Student: The target is a DUF6941 family protein from Streptomycetaceae: MRASMMLCDSAESISDGKLNIYGAGWSVVSSPTPPCSVVIKLEVPWTMRNVPLRLALDLVDADGRKLGGVTGENDGVNPVPTAVPGVPLDSSLVVPVPSFPLAPGRYAWQLEINTEVPDGGYLGFTVR

The starting nanobody, numbered sequentially, is: QVQLVESGGGLVQAGGSLRLSCAASGSVSGIVRMGWYRQAPGKQRELVAVIRSGGSTNYADSVEGRSTISSDNAKNTVYLQLSSLKPEDTAVYYCNANVFVLSDDRDAERYWGQGTQVTVSS

Backbone model:
């Protein structure tokens, strides 16, 4: 399973699992961090199309210590209905994150799916 | 911390409709997902419907076509409209929220309401 992750100012789901993404492309912020979103696109193997997905998105510091997070269980990511048998499924998520204080340093959003970190399941950023 | 309060349950005849409400309070800015679950006597709790902060929704097969989940963000309230109700829809309906928290305690990332009874008579 692969993931692509991006920070943005905001995002919204539209039809067929597509997203509108606003103000993306940054990885350096000041404290307190602005309200923002983590956008996640999953590529789900066809063989996993009926496997329940449990997601955990954790904020970790440079030492790997979890500072915060959010989970989704048993209602995880639903693939879009335009699926083609044998072709990996696309699934997109928007995770809003409120403003909060962080000390200057390096941080990351770490994604786990069914307790495993997929390829692309890390999204680093810097607080100045 | 988030608190969830359900309302709108009650007794209804088969074929009828109900609108359930779940009002969220407390640290609501971190809510990323709200959902409705139900539990009939002697059965496991099952998902009914979910709405995510980005606007996407999902429904259990058992209620698809007969339910609508929606939100009023100004009131931090999520609604479940149930129609064409059947006796098998009789259950306690629970509201649930997934919340981003600045804590290493994974149990603080999910909250439940106390539940509201829905009873569908023939």
């Amino acid at each position: 399973m692969r993931a692509s992750m991006m920070l943005c100012d905001s995002a919204e789901s539209i039809s067929d699992g597509k997203l509108n993404i606003y103000g993306a492309g940054w990885s350096v912020v000041s404290s307190p961090t602005p309200p923002c979103s983590v956008v996640i696109k999953l590529e789900v193997p066809w063989t996993m199309r009926n496997v329940p997905l449990r997601l955990a998105l954790d904020l970790v510091d440079a030492d790997g210590r979890k500072l915060g997070g959010v989970t989704g269980e048993n209602d995880g990511v639903n693939p879009v209905p335009t699926a083609v048998p044998g072709v990996p499924l696309d699934s997109s998520l928007v995770v809003p994150v409120p403003s909060f204080p962080l000390a200057p340093g390096r941080y990351a959003w770490q994604l786990e799916i069914n307790t495993e970190v997929p390829d692309g399941g890390y999204l680093g950023f810097t607080v100045r | 911390q988030v608190q969830l309060v359900e309302s709108g349950g009650g007794l209804v005849q088969a074929g009828g409709s109900l609108r359930l409400s779940c009002a969220a309070s407390g640290s609501v800015s971190g809510i990323v997902r709200m959902g409705w679950y139900r539990q009939a006597p002697g059965k496991q709790r099952e998902l009914v419907a979910v709405i995510r902060s980005g606007g996407s929704t999902n429904y259990a097969d058992s209620v698809e076509g007969r339910s609508t989940i929606s939100s009023d963000n100004a009131k931090n309230t999520v609604y479940l409209q149930l129609s064409s109700l059947k006796p098998e829809d009789t259950a306690v309906y629970y509201c649930n929220a997934n919340v981003f928290v600045l804590s290493d305690d994974r149990d603080a990332e999910r909250y439940w309401g106390q539940g509201t009874q829905v009873t569908v008579s023939s």

Tutor: All structures and binding outcomes here are computational estimates, and none has been measured.

Student: Is it correct that L102Q, in CDR3, is predicted to outperform the starting design?

Tutor: No, it falls far behind. The binder's Leu102 rests against target Phe100, whereas with glutamine no reliable binding arrangement emerges. A polar amide probably suits that hydrophobic surface poorly.

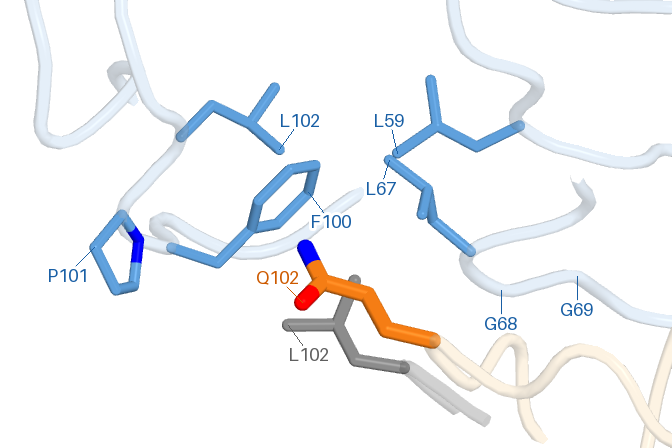
L102Q overlaid on the earlier pose near target Leu67 and Phe100, with the old side chain gray, the new orange and target residues blue. The close-ups each come from a single predicted structure, whose polar contacts are dashed; the text counts only contacts that most of the models share.

Student: Is R33Y/R52N/R106Y likely to harm binding?

Tutor: No, it likely helps, and becomes the reference. In CDR1, Tyr33 trades a salt bridge with target Asp75 for packing against Thr71, Gly72 and Leu93. In CDR2, Asn52 meets target Leu93, where arginine only grazed a loop. In CDR3, Tyr106 gives up the salt bridge to target Asp58 and lies against Lys66 and Thr71. Better packing may be responsible, but this variant cannot apportion credit.

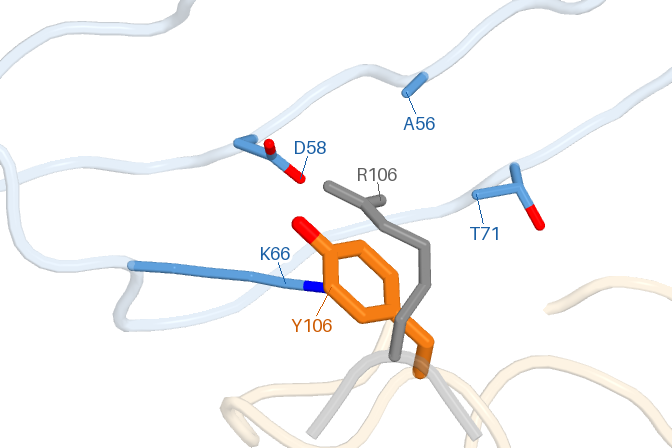
R106Y beside target Asp58, Lys66 and Thr71.

Student: Would you expect L102P to gain or lose affinity?

Tutor: To lose a great deal. Leucine's contact with target Phe100 gives way to an uncertain pose. Proline is shorter and constrains the backbone, so it may both miss the ring and distort CDR3.

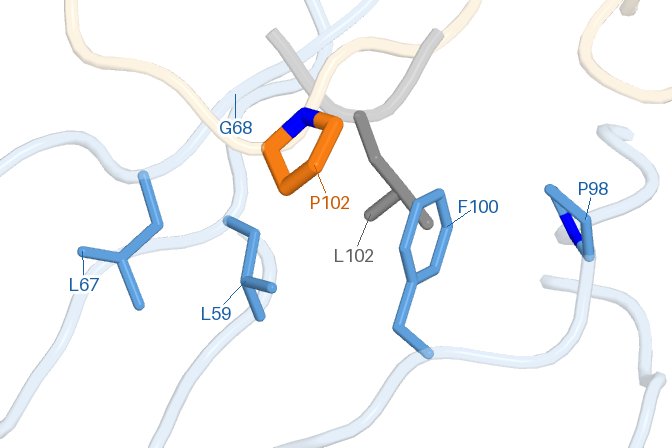
L102P near target Leu67 and Phe100.

Student: Is G54W, in CDR2, predicted to bind worse than the reference?

Tutor: Yes, far worse. The backbone of Gly54 hydrogen-bonds to target Ser13, and the tryptophan variant has no convincing placement. That close approach probably leaves no room for an indole.

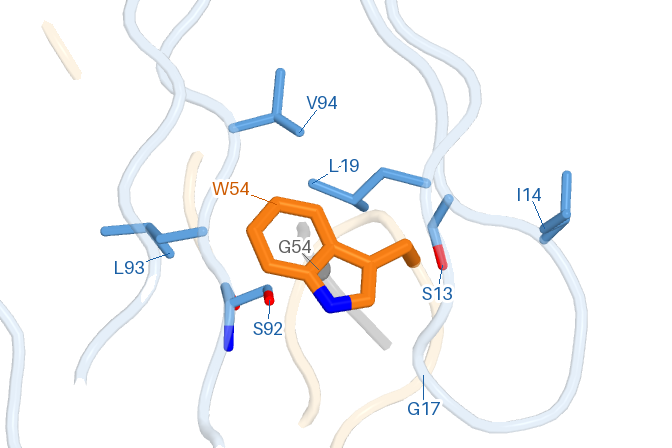
G54W overlaid on the earlier pose near target Ser13, Leu19 and Val94.

Student: Does N58S come out ahead in predicted binding?

Tutor: It does, and is the new reference. Like asparagine, Ser58 touches target Asn74 and hydrogen-bonds to the Asp75 backbone. Nearby, the binder's Thr57 gains hydrogen bonds with target Asn78, and Ser56 gains one with target Ser91. The smaller residue may let CDR2 settle closer.

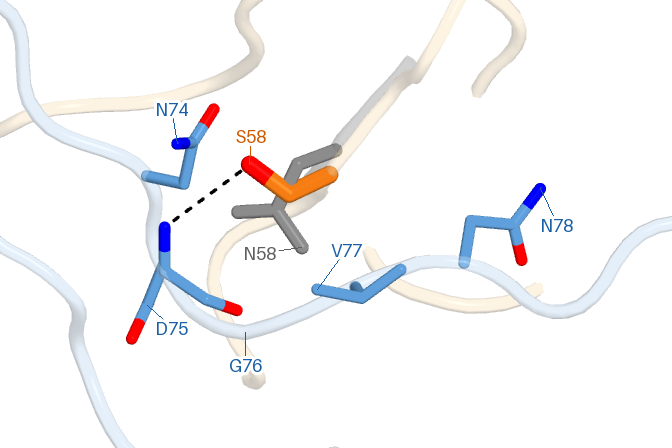
N58S beside the target segment from Asn74 to Asn78.

Student: Should we expect S53V to be harmful?

Tutor: Yes, it likely weakens binding. Ser53 hydrogen-bonds to the backbone of target Val94, while valine has no hydroxyl and contacts target Pro96 instead. Other CDR2 hydrogen bonds rearrange, apparently without making up the loss.

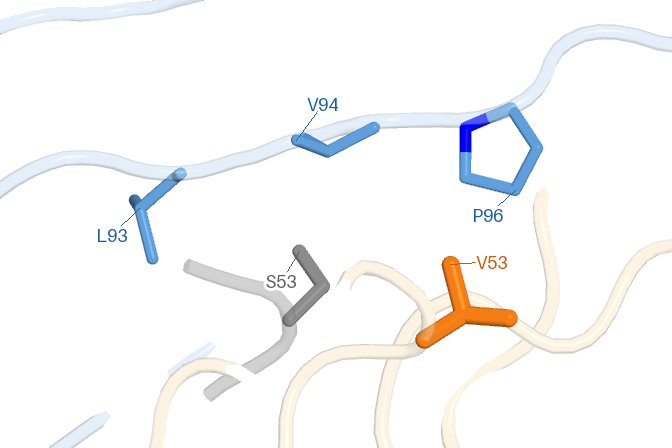
S53V near target Leu93, Val94 and Pro96.

Student: What is T57Y likely to do to affinity?

Tutor: Affinity probably holds, so the reference stays. Tyrosine loses Thr57's backbone pairing with target Asn78 but still hydrogen-bonds to that residue and packs against it, perhaps an even exchange.

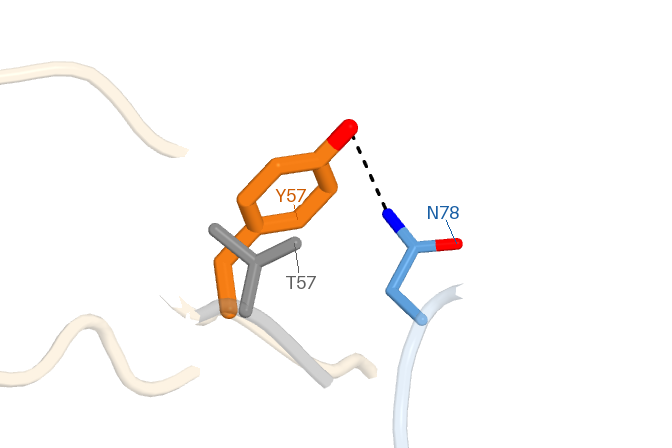
T57Y beside target Asn78.

Student: Is V101P a poorer binder in the predictions?

Tutor: Yes, much poorer, with no dependable pose. The binder's Val101 pairs backbone to backbone with target Gly69. Proline lacks an amide hydrogen and restricts the chain, which probably disrupts this pairing along the target strand.

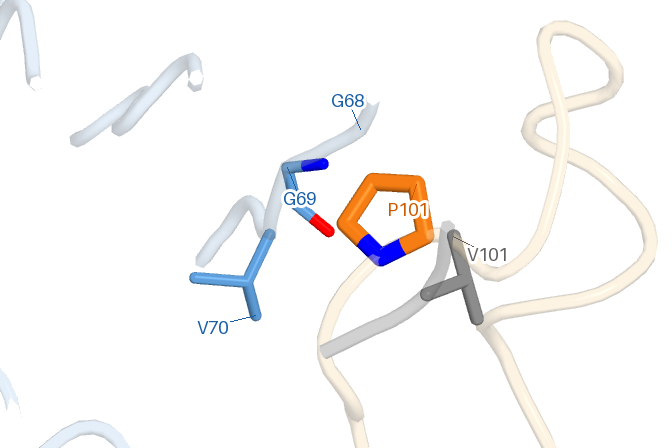
V101P overlaid on the earlier pose beside target Gly68, Gly69 and Val70.

Student: Is it fair to expect S29T/G30S/S58D to outperform the reference?

Tutor: No, it underperforms badly. The two CDR1 positions go from brushing target Pro96 to making no lasting contact. The binder's Asp58 keeps the backbone hydrogen bond to target Asp75 but brings like charges together, and Val32 and Tyr33 lose target Leu93. Repulsion or an altered CDR1 shape could be responsible.

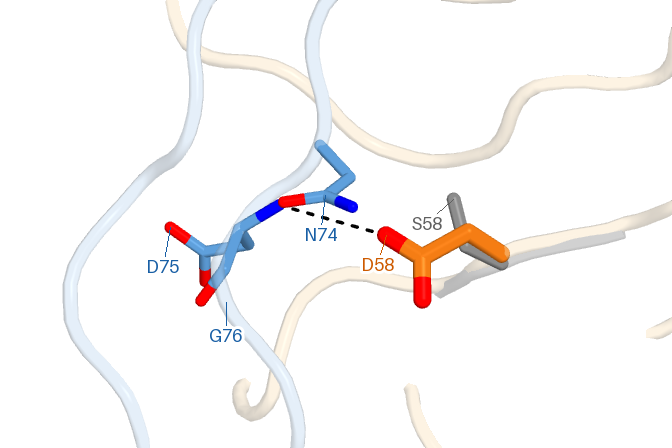
S58D near target Asn74, Asp75 and Gly76, with the old binder overlaid on the new pose.

Student: Is S29N likely to hurt binding?

Tutor: No, it looks neutral and is not kept. Serine and asparagine both merely skim target Pro96, so this position seems peripheral.

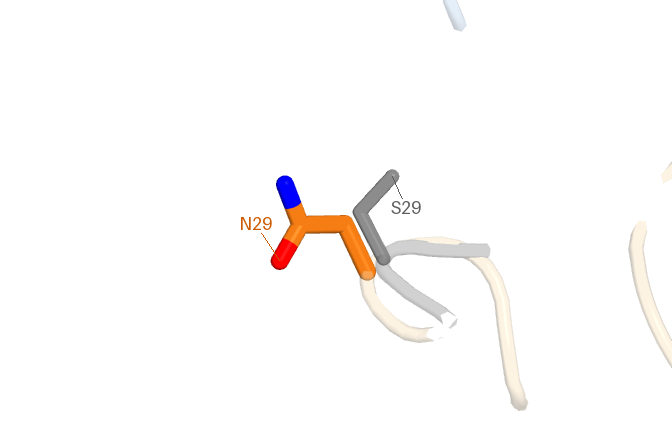
S29N, with no target residue near enough to draw.

Student: Is the reversion Y106R expected to gain or lose affinity?

Tutor: To gain, and it becomes the reference. Tyrosine hydrogen-bonds to target Asp58; arginine restores the salt bridge and still contacts target Thr71. That pairing seems to outweigh the like charge of nearby target Lys66. It also suggests that the earlier triple substitution owed its gain to Tyr33, Asn52 or both.

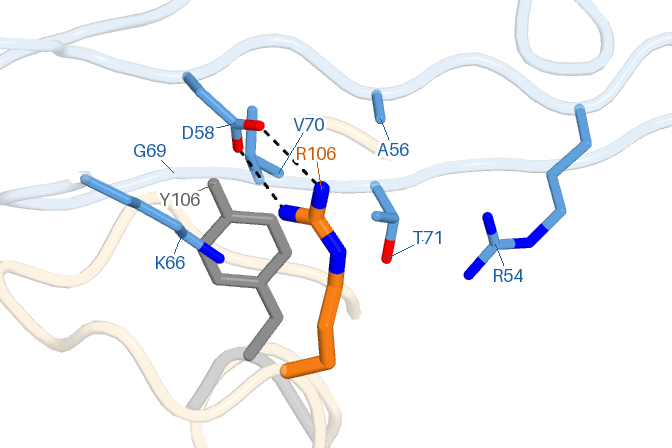
Y106R among target Asp58, Lys66 and Thr71.

Student: Is S56A/S58D/L102I modelled as binding worse?

Tutor: Yes, worse. Ala56 loses serine's faint contact with target Val77 and Ser91, Ile102 still meets target Phe100, and the binder's Asp58 sits against target Asp75. Thr57 loses its hydrogen bonds to target Asn78. Both variants containing S58D fare poorly, which fits repulsion, though neither isolates it.

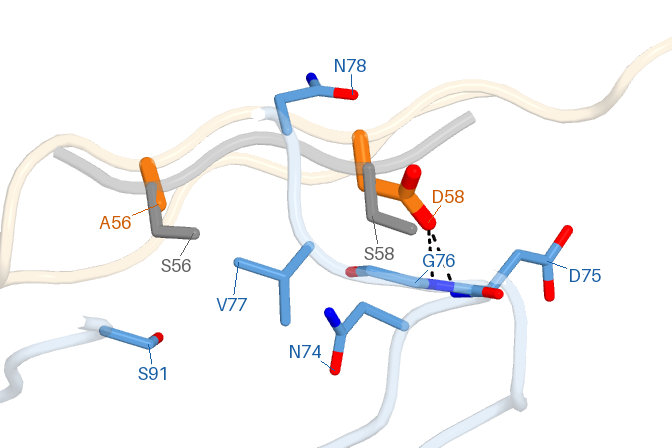
S58D and S56A near target Asn74, Asp75, Asn78 and Ser91.

Student: Would R106G be predicted to beat the reference?

Tutor: No, it underperforms. Glycine gives up the salt bridge to target Asp58 and the packing on Thr71, leaving only glancing contacts. This again suggests that arginine's reach and charge matter.

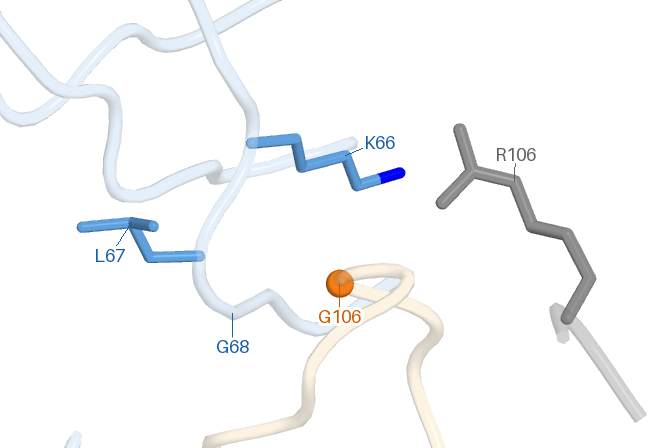
R106G near target Lys66, Leu67 and Gly68, with the old binder overlaid on the new pose.

Student: Is S29V likely to be damaging?

Tutor: No, it is probably neutral, and the reference stands. Valine loses serine's marginal contact with target Pro96, which apparently contributes little.

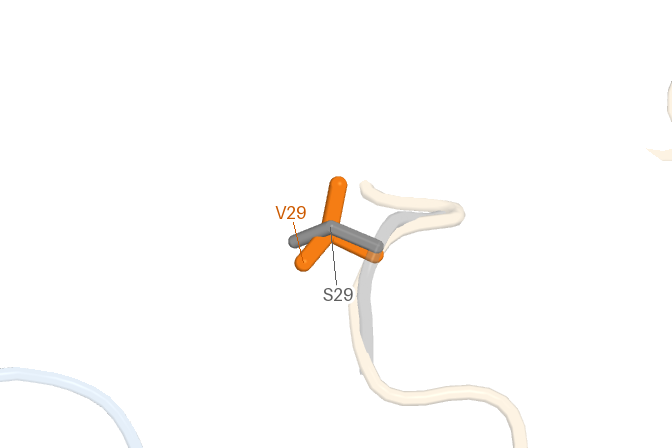
S29V, with no target residue within drawing range.

Student: How would you assess the likely affinity of F100W?

Tutor: It likely drops sharply. The binder's Phe100 nestles among target Gly68, Gly69, Val95, Val97, Pro98 and Trp109. Tryptophan exchanges the two valines for target Val70 and Phe100, while the binder's Thr57 loses its bonds to target Asn78. The larger ring may shift the whole nanobody, though its own contacts hardly explain so large a drop.

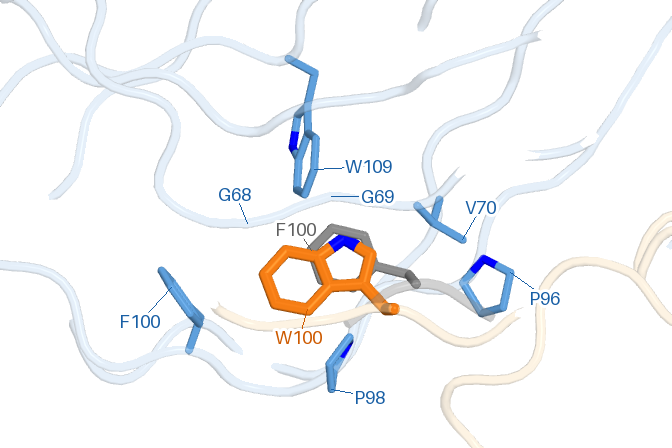
F100W among target Gly69, Val70, Pro98, Phe100 and Trp109.

Student: Is G55N expected to bind worse than the reference?

Tutor: No, they are comparable, and it is not adopted. Asparagine hydrogen-bonds to target Ser13, which glycine only grazes, but the binder's Arg110 loses its salt bridge with target Glu73. These changes may cancel.

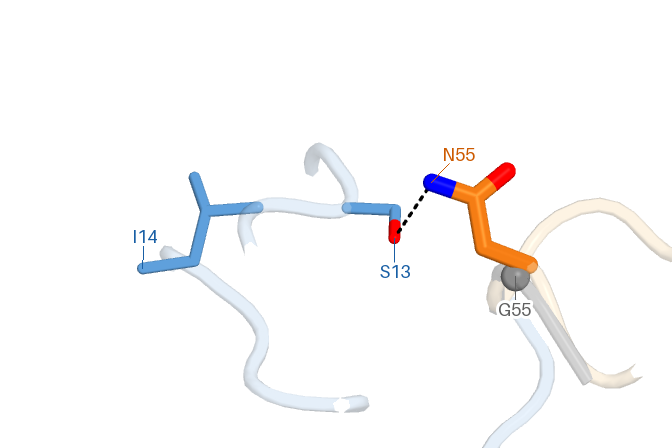
G55N beside target Ser13 and Ile14.

Student: Is it correct that E109I improves predicted binding?

Tutor: No, it underperforms. In CDR3, Glu109 forms a salt bridge with target Lys66, hydrogen-bonds to Thr71 and lies against Gly69 and Val70. Isoleucine holds none of these contacts. That network seems worth having despite the like charge of target Asp58.

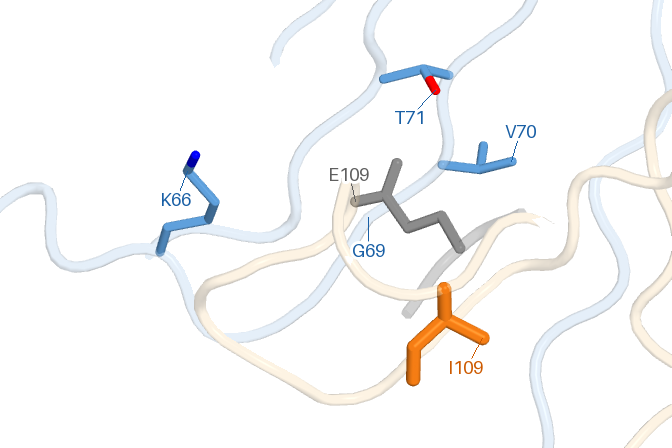
E109I near target Lys66, Gly69, Val70 and Thr71.

Student: Which design is best overall?

Tutor: The one carrying R33Y/R52N/N58S, predicted to bind far better than the start, with a confidently modelled interface: QVQLVESGGGLVQAGGSLRLSCAASGSVSGIVYMGWYRQAPGKQRELVAVINSGGSTSYADSVEGRSTISSDNAKNTVYLQLSSLKPEDTAVYYCNANVFVLSDDRDAERYWGQGTQVTVSS

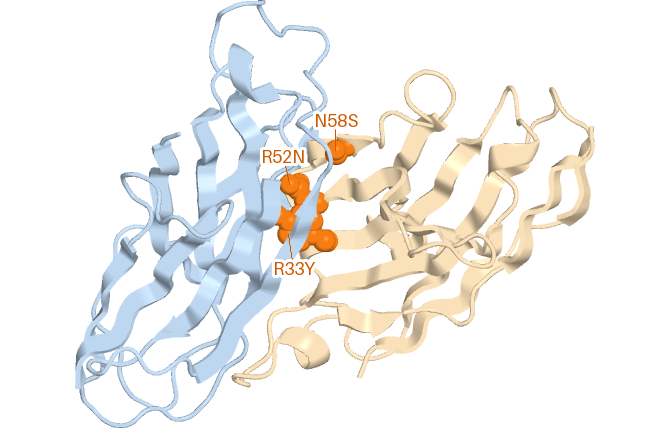
The final complex, with the target pale blue, the binder pale orange and side chains that differ from the start as orange spheres.

Student: So what does this target want from a binder?

Tutor: The predictions favor a CDR3 that pairs its backbone with target Leu67 and Gly69, with phenylalanine at binder position 100 and leucine at 102 covering the adjacent hydrophobic patch. They favor Arg106 opposite target Asp58, and Glu109 opposite target Lys66 and Thr71.

Elsewhere they favor Tyr33 and Asn52, as a pair, against target Leu93, and small CDR2 residues: Ser53 for the target's Val94 backbone, Gly54 by its Ser13, and Ser58 by its Asp75 loop. Binder positions 29, 55 and 57 tolerate the single substitutions tried.

They disfavor proline at binder positions 101 and 102, glutamine at 102, tryptophan at 54 or 100, valine at 53, removing the charge at 106 or 109 and, less certainly, aspartate at 58.